Replacements in a minibinder against acyl-CoA thioesterase

The target is acyl-CoA thioesterase from a Caldilineaceae bacterium.

Target sequence: MSIREELLKQATVTTTIDVRFAETDAMGVAHHAAYVIWLETGRVAWLQRIGVPYTEIAAAGYHFAVTGLHVQYRSSAAFGDTVRLVSRMNKLRSRQIDFGYELYQAGSDVLLAAATSEHICVDLAGKMTRLPVVYLQRIEDGVLQLATALAS

Starting binder sequence: EEEEEEEDESEEEIEDEEAFIRYQFLLARQEFIEDAELVSEGGSEEDYEKFKKLARGALKILRIILKYAPNSELGRDIEREIRSVEEELEE

Predicted structure:
Amino acid sequence: MSIREELLKQATVTTTIDVRFAETDAMGVAHHAAYVIWLETGRVAWLQRIGVPYTEIAAAGYHFAVTGLHVQYRSSAAFGDTVRLVSRMNKLRSRQIDFGYELYQAGSDVLLAAATSEHICVDLAGKMTRLPVVYLQRIEDGVLQLATALAS
Amino acid sequence: EEEEEEEDESEEEIEDEEAFIRYQFLLARQEFIEDAELVSEGGSEEDYEKFKKLARGALKILRIILKYAPNSELGRDIEREIRSVEEELEE
Repeated sequence: MSIREELLKQATVTTTIDVRFAETDAMGVAHHAAYVIWLETGRVAWLQRIGVPYTEIAAAGYHFAVTGLHVQYRSSAAFGDTVRLVSRMNKLRSRQIDFGYELYQAGSDVLLAAATSEHICVDLAGKMTRLPVVYLQRIEDGVLQLATALAS
Repeated sequence: EEEEEEEDESEEEIEDEEAFIRYQFLLARQEFIEDAELVSEGGSEEDYEKFKKLARGALKILRIILKYAPNSELGRDIEREIRSVEEELEE
């Protein structure tokens, strides 16, 4: 494991998700697709917390296009539940950005799902491009700052 | 291009790794110094507890950085900084 990977692991962001009625079936159980939408909430929150908001990256003409998603479902979430979503960045390269996620029942260690998402950096035309080095550096700086804060 | 970049990244990652380690060390040290100065301006017991929290966080991160540091002057510099922060915690 590289130092880059180890430092990324230290920088986690926790988001709470209240399971909405619209996300559930007639039995009140969240549809598996709802989890995918919750992941987006997590990675957007992660970038916000790191100090490089996705909206700033988008305004500069760059987007992270999803190229892969993996979700391992372990337990159900129901309407009325609160989900604790723990998000982290798994890989930061100029063209490749990956996130990892763990979802728990709030207030417990019951794992509902674990997930990863893979992304490429694209321009406004959807063509693969390099995320400018200034954003890579700012993300790495924010990772160190968050990791330090969480360690205290 | 993309393939070439990925393959070169393996070898450049090793060389870039040492430069990355040095940068992370300098950043961690600089941020600790700046944060510690801001917290210490008040001189209260509450400020001292905040300082101790900052120092513990810095130590954890510096120890991670040291784990990947080469057996070289960089590694020794990181060890010196860790010792210096430990002394600031004085028990």

All structures and outcomes here are computed, with nothing measured in a lab.

What happens when the starting binder takes E to D at position 31 and L to F at position 54?

Prediction: The mutant is less likely to bind, by the model, and is set aside. E31 hydrogen-bonds to target Q145, which the shorter aspartate hardly reaches. L54 grazes target S152, while F54 has no lasting partner. The lost bond is a plausible cause, though neither replacement is isolated.

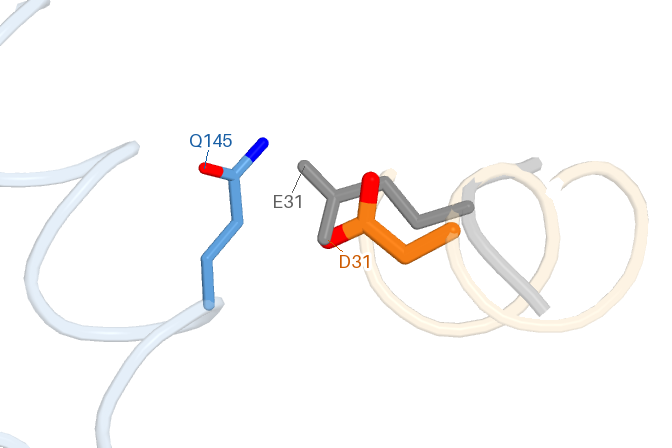
E to D at position 31 beside target Q145, with the old side chain gray, the new one orange and target residues blue. In every panel, a dashed line is a polar contact in that particular model; the text counts only contacts that most of the models share.

How does the starting binder fare with L to K at position 27 and E to I at position 31?

Prediction: Predicted affinity increases, making this the best design so far. K27 keeps leucine's contacts with target D141 and L144 while bringing positive charge near the aspartate. I31 trades the hydrogen bond to target Q145 for packing against both L144 and Q145. Both seem suited to this partly acidic, partly greasy helix, but the binder also shifts, so credit is uncertain.

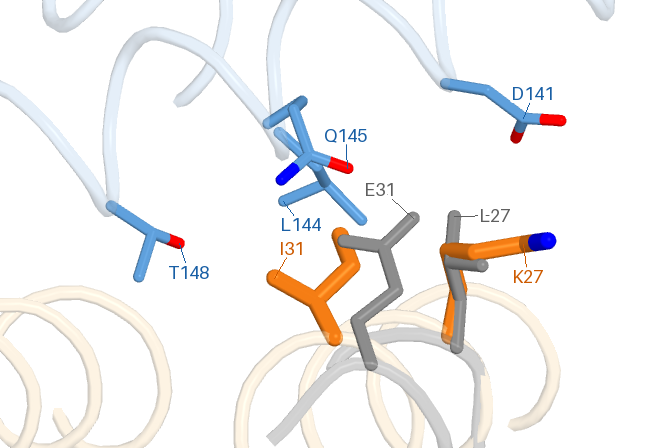
L to K at position 27 and E to I at position 31, with target D141, L144, Q145 and T148.

With that pair carried forward, what follows from Q to L at position 24 and G to Y at position 57?

Prediction: A large predicted loss. Residue 24 moves from target L7 to L144, and Y57 presses against target Q145 and T148, where glycine made little contact. The binder shifts, separating its Y23 from target Q137 and its K27 from target D141. Making room for the ring may displace it.

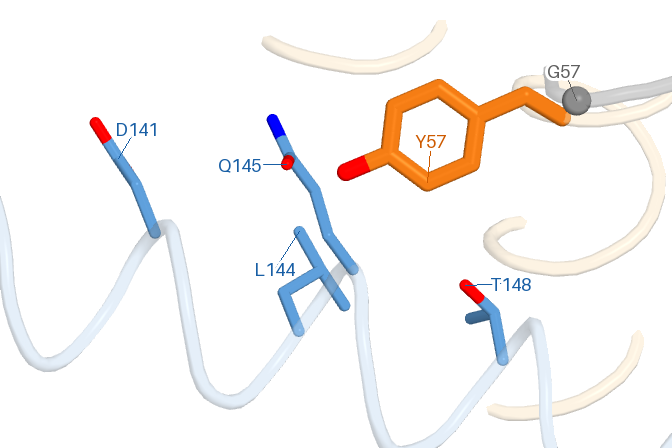
G to Y at position 57 near target D141, L144, Q145 and T148, with the old binder laid onto the new pose.

What do I to Y at position 64 and Y to I at position 68 do?

Prediction: The mutant is expected to be a much weaker binder. In the best design so far, I64 rests on target E6, L7 and Q10, while Y68 covers target S2, I3 and E6 and hydrogen-bonds to E6 and the M1 backbone. The mutant cannot be placed reliably, so its contacts are unknown.

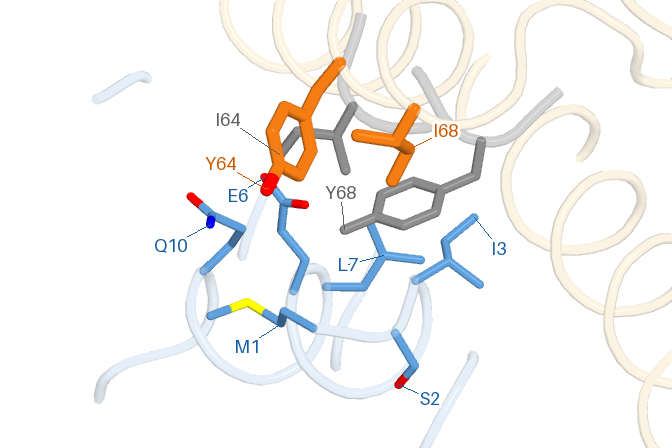
I to Y at position 64 and Y to I at position 68, laid onto the earlier pose beside target M1, S2, I3, E6, L7 and Q10.

What about E to K at position 9, F to L at position 20 and K to R at position 60?

Prediction: Together they are predicted to be damaging. F20 lies against target I3 and R4, but leucine reaches only I3. K9 loses a faint contact with target R93. R60 keeps lysine's hydrogen bond to target Q10 and adds one to the A147 backbone, apparently without offsetting the losses.

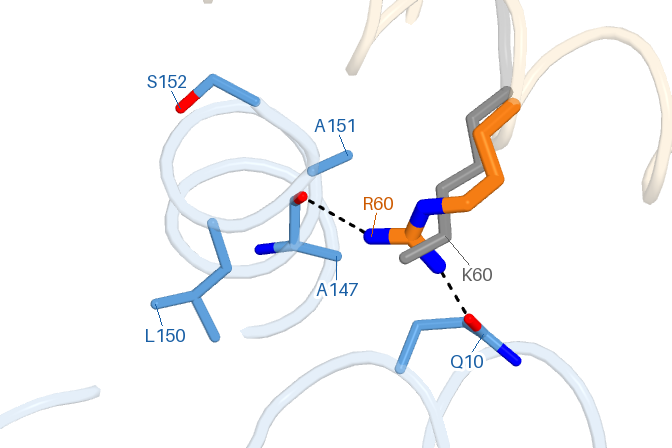
K to R at position 60, with target Q10, A147, L150, A151 and S152.

How does F to L at position 20 fare alongside E to S at position 2?

Prediction: Predicted affinity decreases. Binder residue 2 has no lasting target contact in either form. L20 again misses target R4, and the binder's Y68 loses its hydrogen bond to target E6. Two losses sharing this leucine suggest that a flat ring fits the site better.

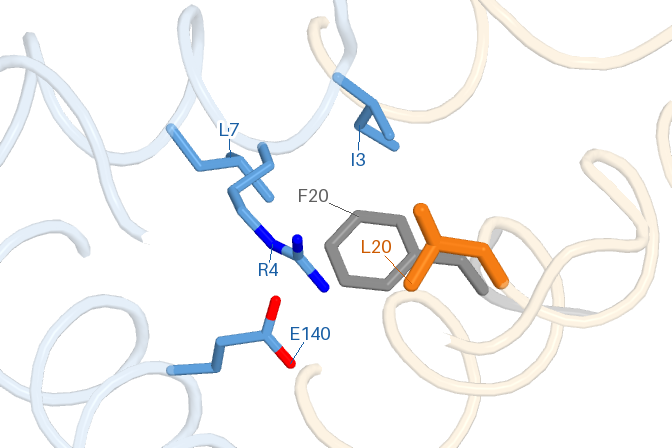
F to L at position 20, with target I3, R4, L7 and E140.

What is the effect of I to T at position 21 and Y to N at position 68?

Prediction: By the model, this mutant is far less likely to bind. Residue 21 only brushes target I3 either way. N68 keeps target I3 but loses tyrosine's other contacts, including both hydrogen bonds, and the salt bridge from binder K67 to target E6 disappears. Asparagine is probably too short to cover this patch.

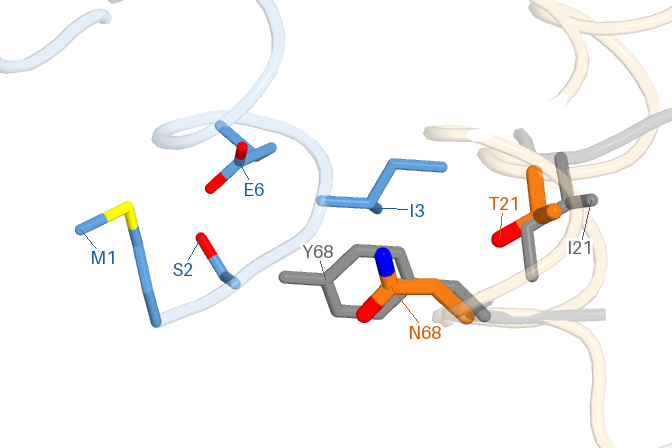
Y to N at position 68 and I to T at position 21, with target M1, S2, I3 and E6.

What comes of K to D at position 27 and I to V at position 64?

Prediction: Predicted affinity decreases sharply. D27 still touches target L144 but puts a negative charge beside target D141, which likely repels it. The smaller V64 keeps target E6 and lets go of L7 and Q10. Either replacement could account for much of the drop.

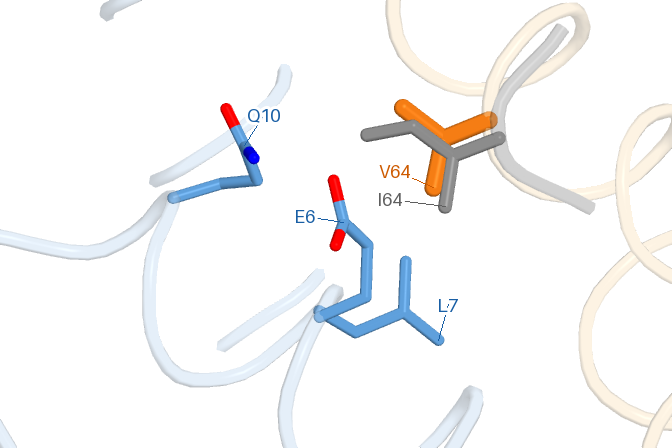
I to V at position 64, with target E6, L7 and Q10.

How do F to H at position 20, K to R at position 60 and L to I at position 89 work together?

Prediction: They are predicted to be tolerated, but bring no gain and are not kept. H20 exchanges packing on target I3 and R4 for a hydrogen bond to target E140, perhaps an even trade. R60 adds bonds to target S152 and the A147 backbone. Residue 89 stays out of the interface.

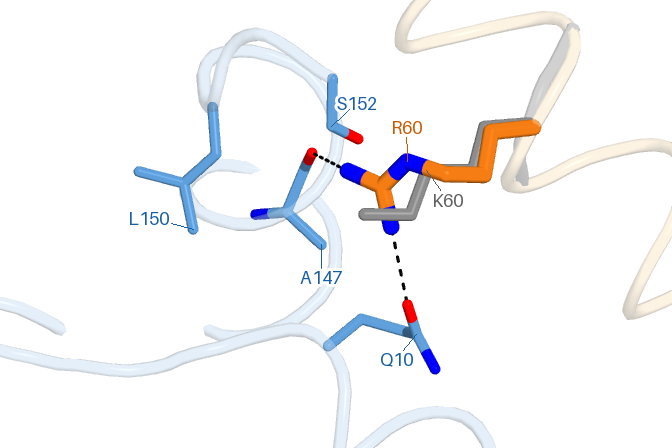
K to R at position 60, with target Q10, A147, L150 and S152.

What happens with D to S at position 35 and L to K at position 38?

Prediction: Predicted affinity is essentially unchanged, and the best design so far stands. D35 only skims target Q145, S35 has no steady partner, and neither form of residue 38 engages the target, so little seems to be at stake.

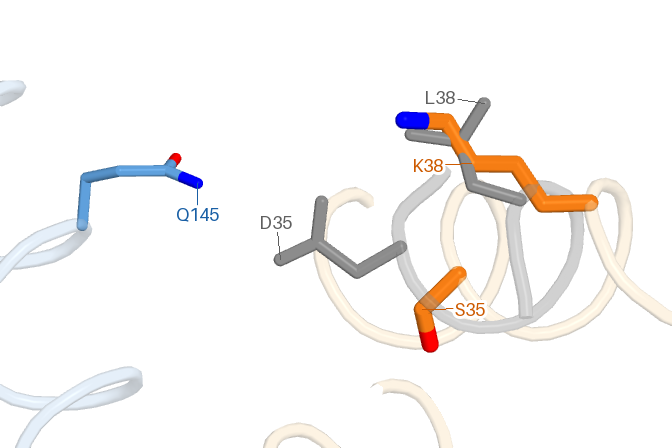
D to S at position 35 and L to K at position 38, with target Q145.

What follows from Y to R at position 23, L to K at position 38 and G to N at position 57?

Prediction: A predicted gain, and all three are carried forward in the best design so far. R23 gives up tyrosine's hydrogen bonds to target Q137 and D141 for a salt bridge with target E140, while still touching Q137. N57 hydrogen-bonds to the target backbone at T148 and A149, as a small amide is well suited to do. Binder K50, K53 and L54 now gather on target L150. Since K38 appeared earlier without benefit, positions 23 and 57 are the likelier contributors.

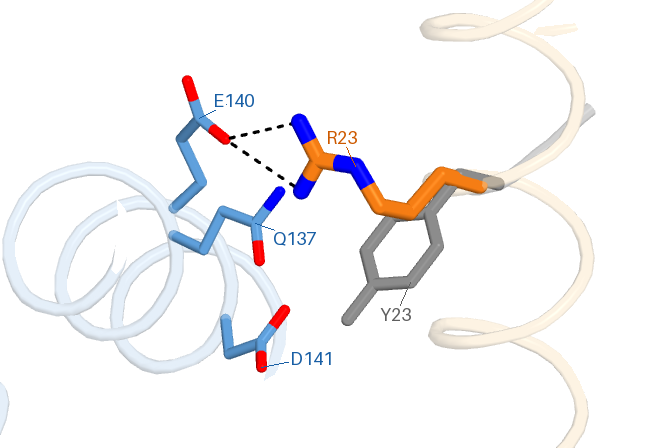
Y to R at position 23, with target Q137, E140 and D141.

On this background, what do F to H at position 20 and L to Q at position 54 do?

Prediction: A weaker binder is expected. H20 bonds to target E140 in place of packing on I3, R4 and L7, and binder K27 loses its salt bridge to target D141. Q54 still meets target L150. Because histidine was tolerated earlier, setting polar glutamine against that leucine may be the cost.

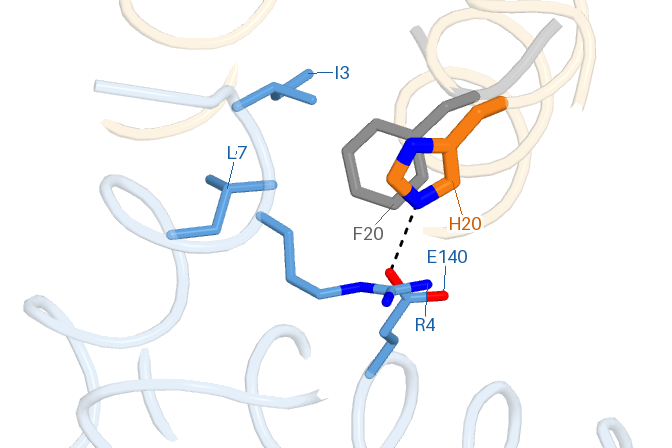
F to H at position 20, with target I3, R4, L7 and E140.

What about Q to L at position 24, K to R at position 60 and I to L at position 61?

Prediction: The combination is predicted to be severely damaging. I61 spans target L7, Q10, A147 and T148, whereas L61 touches only L144 and T148. L24 adds target L144 and R60 meets target A151, but the binder shifts and its K27 and I31 lose packing. Isoleucine's branching may matter for bridging the two target helices, though it is not tested alone.

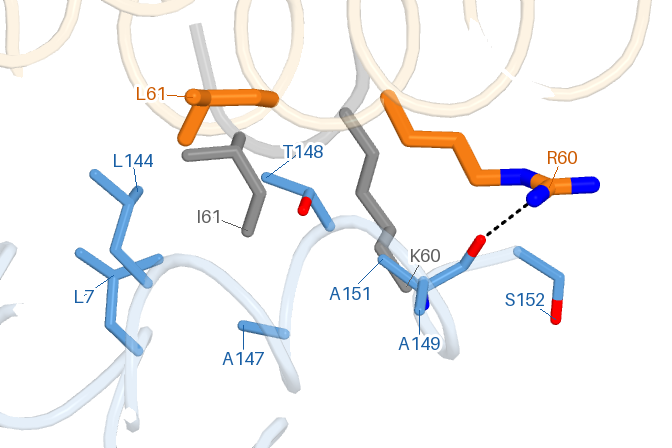
I to L at position 61 and K to R at position 60, with target L7, L144, A147, T148 and A151.

How does F to H at position 20 combine with Q to L at position 24?

Prediction: The mutant is about as likely to bind, by the model, and is not adopted. H20 again turns to target E140, while L24 extends from target L7 to I3 and E140, possibly covering surface that phenylalanine vacates. This suggests that L24 alone does not explain the large losses it accompanied.

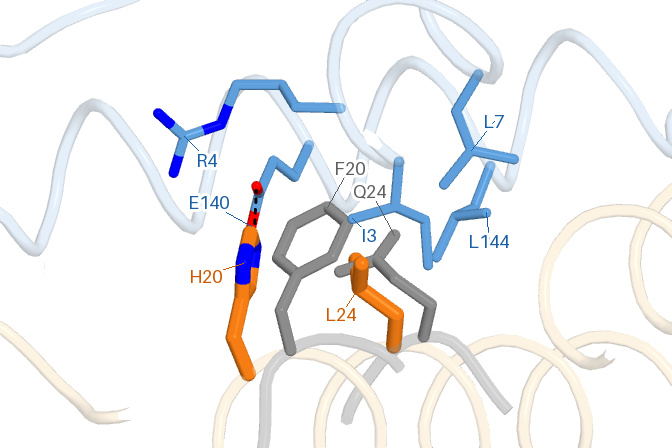
F to H at position 20 and Q to L at position 24, with target I3, R4, L7, E140 and L144.

What is the effect of F to Y at position 20 and K to E at position 60?

Prediction: Neither gain nor loss is predicted, so the best design so far remains. Y20 keeps a ring against target I3 and R4, though it misses L7. K60 only grazes target Q10 and A147 here, which may be why E60 can abandon them.

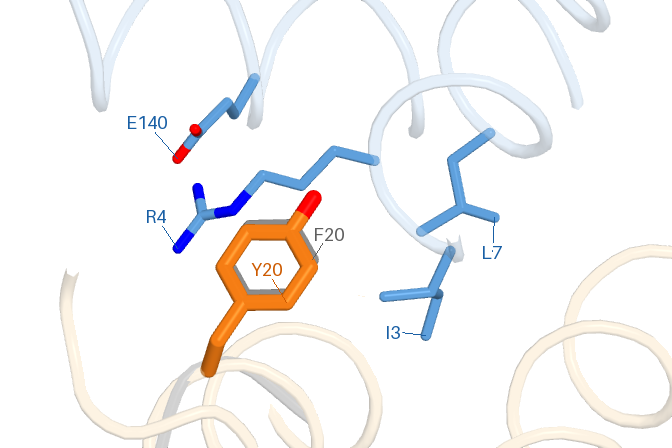
F to Y at position 20, with target I3, R4, L7 and E140.

What comes of F to D at position 20 and Y to Q at position 68?

Prediction: The predicted loss is large. D20 forms a salt bridge with target R4 but gives up the ring's packing. Q68 retains only target I3 and neither hydrogen bond. The resemblance to N68 points to a need for tyrosine, although D20 may share the blame.

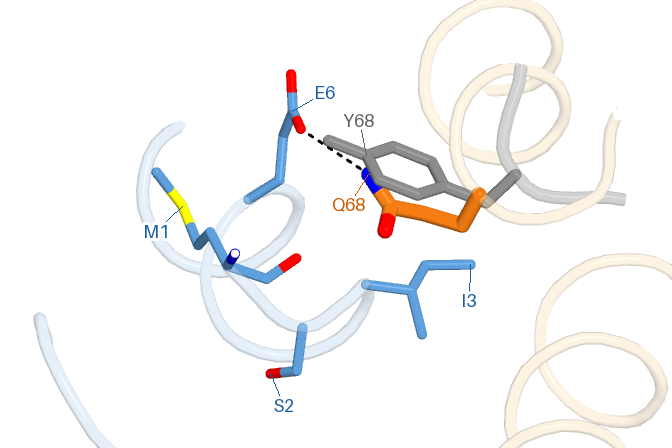
Y to Q at position 68, with target M1, S2, I3 and E6.

What happens with E to P at position 13 and E to F at position 15?

Prediction: The pair is predicted to be tolerated and is not carried forward. P13 swaps a hydrogen bond to the target's S94 backbone for contact with target R130. F15 settles on target R4, which glutamate hardly reached. Binder E11 and E12 gain hydrogen bonds, and the contacts do not explain why no benefit follows.

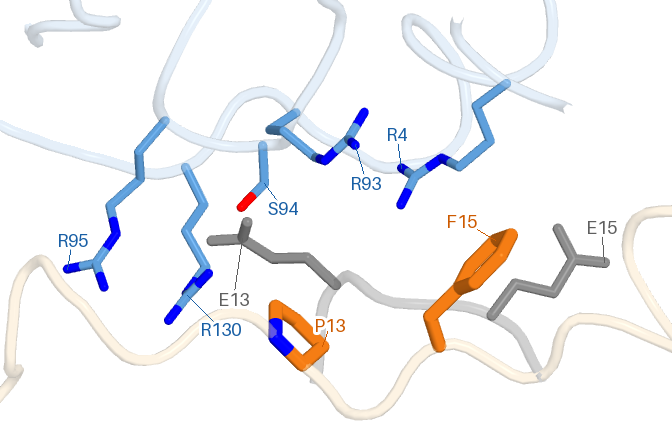
E to P at position 13 and E to F at position 15, with target R4, R93, S94, R95 and R130.

How do R to A at position 29, E to Q at position 41 and K to R at position 60 fare?

Prediction: Predicted affinity holds level, and none is kept. Residues 29 and 41 lack steady target contacts before and after. R60 hydrogen-bonds to target Q10 and the A147 backbone, which lysine only brushed. Such bonds may do little more than replace bonds to water.

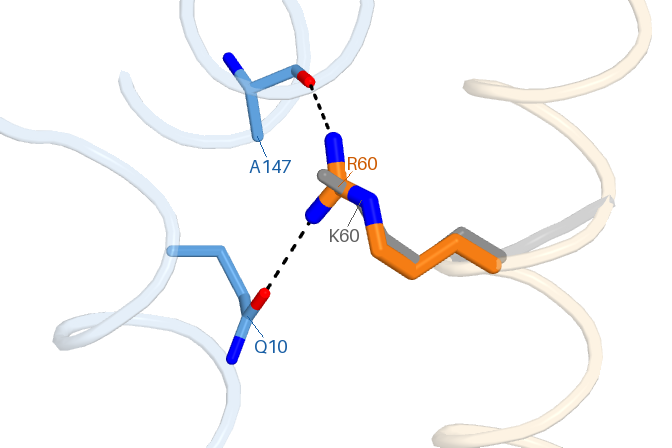
K to R at position 60, with target Q10 and A147.

The best design overall carries L to K at position 27, E to I at position 31, Y to R at position 23, L to K at position 38 and G to N at position 57. Its interface is modelled with confidence, and it is expected to be a much stronger binder than the start.

Final binder sequence: EEEEEEEDESEEEIEDEEAFIRRQFLKARQIFIEDAEKVSEGGSEEDYEKFKKLARNALKILRIILKYAPNSELGRDIEREIRSVEEELEE

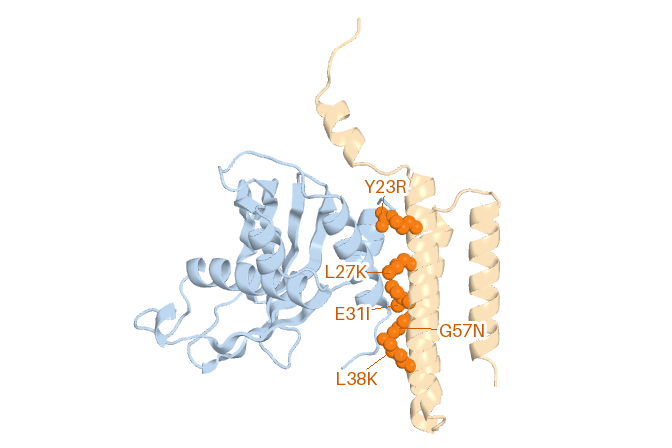
The whole final complex, with the target pale blue, the binder pale orange and side chains that differ from the start as orange spheres.

The predictions favor a binder that holds both the target's first and last helices. Against the first, they favor tyrosine at position 68 for packing and hydrogen bonds, isoleucine at 64 and a ring at 20, whether phenylalanine, tyrosine or histidine. Isoleucine at 61 bridges the two helices. Along the last, they favor positive side chains at 23 and 27 facing target E140 and D141, nonpolar ones at 31 and 54 against target L144 and nearby L150, and a small amide at 57 for the target backbone.

These preferences are inferred from grouped replacements. With that caution, the predictions argue against an acid at position 27, shorter side chains at 64 or 68, leucine at 20 or 61 and a bulky ring at 57, and they show no reward for extra hydrogen bonds from position 60.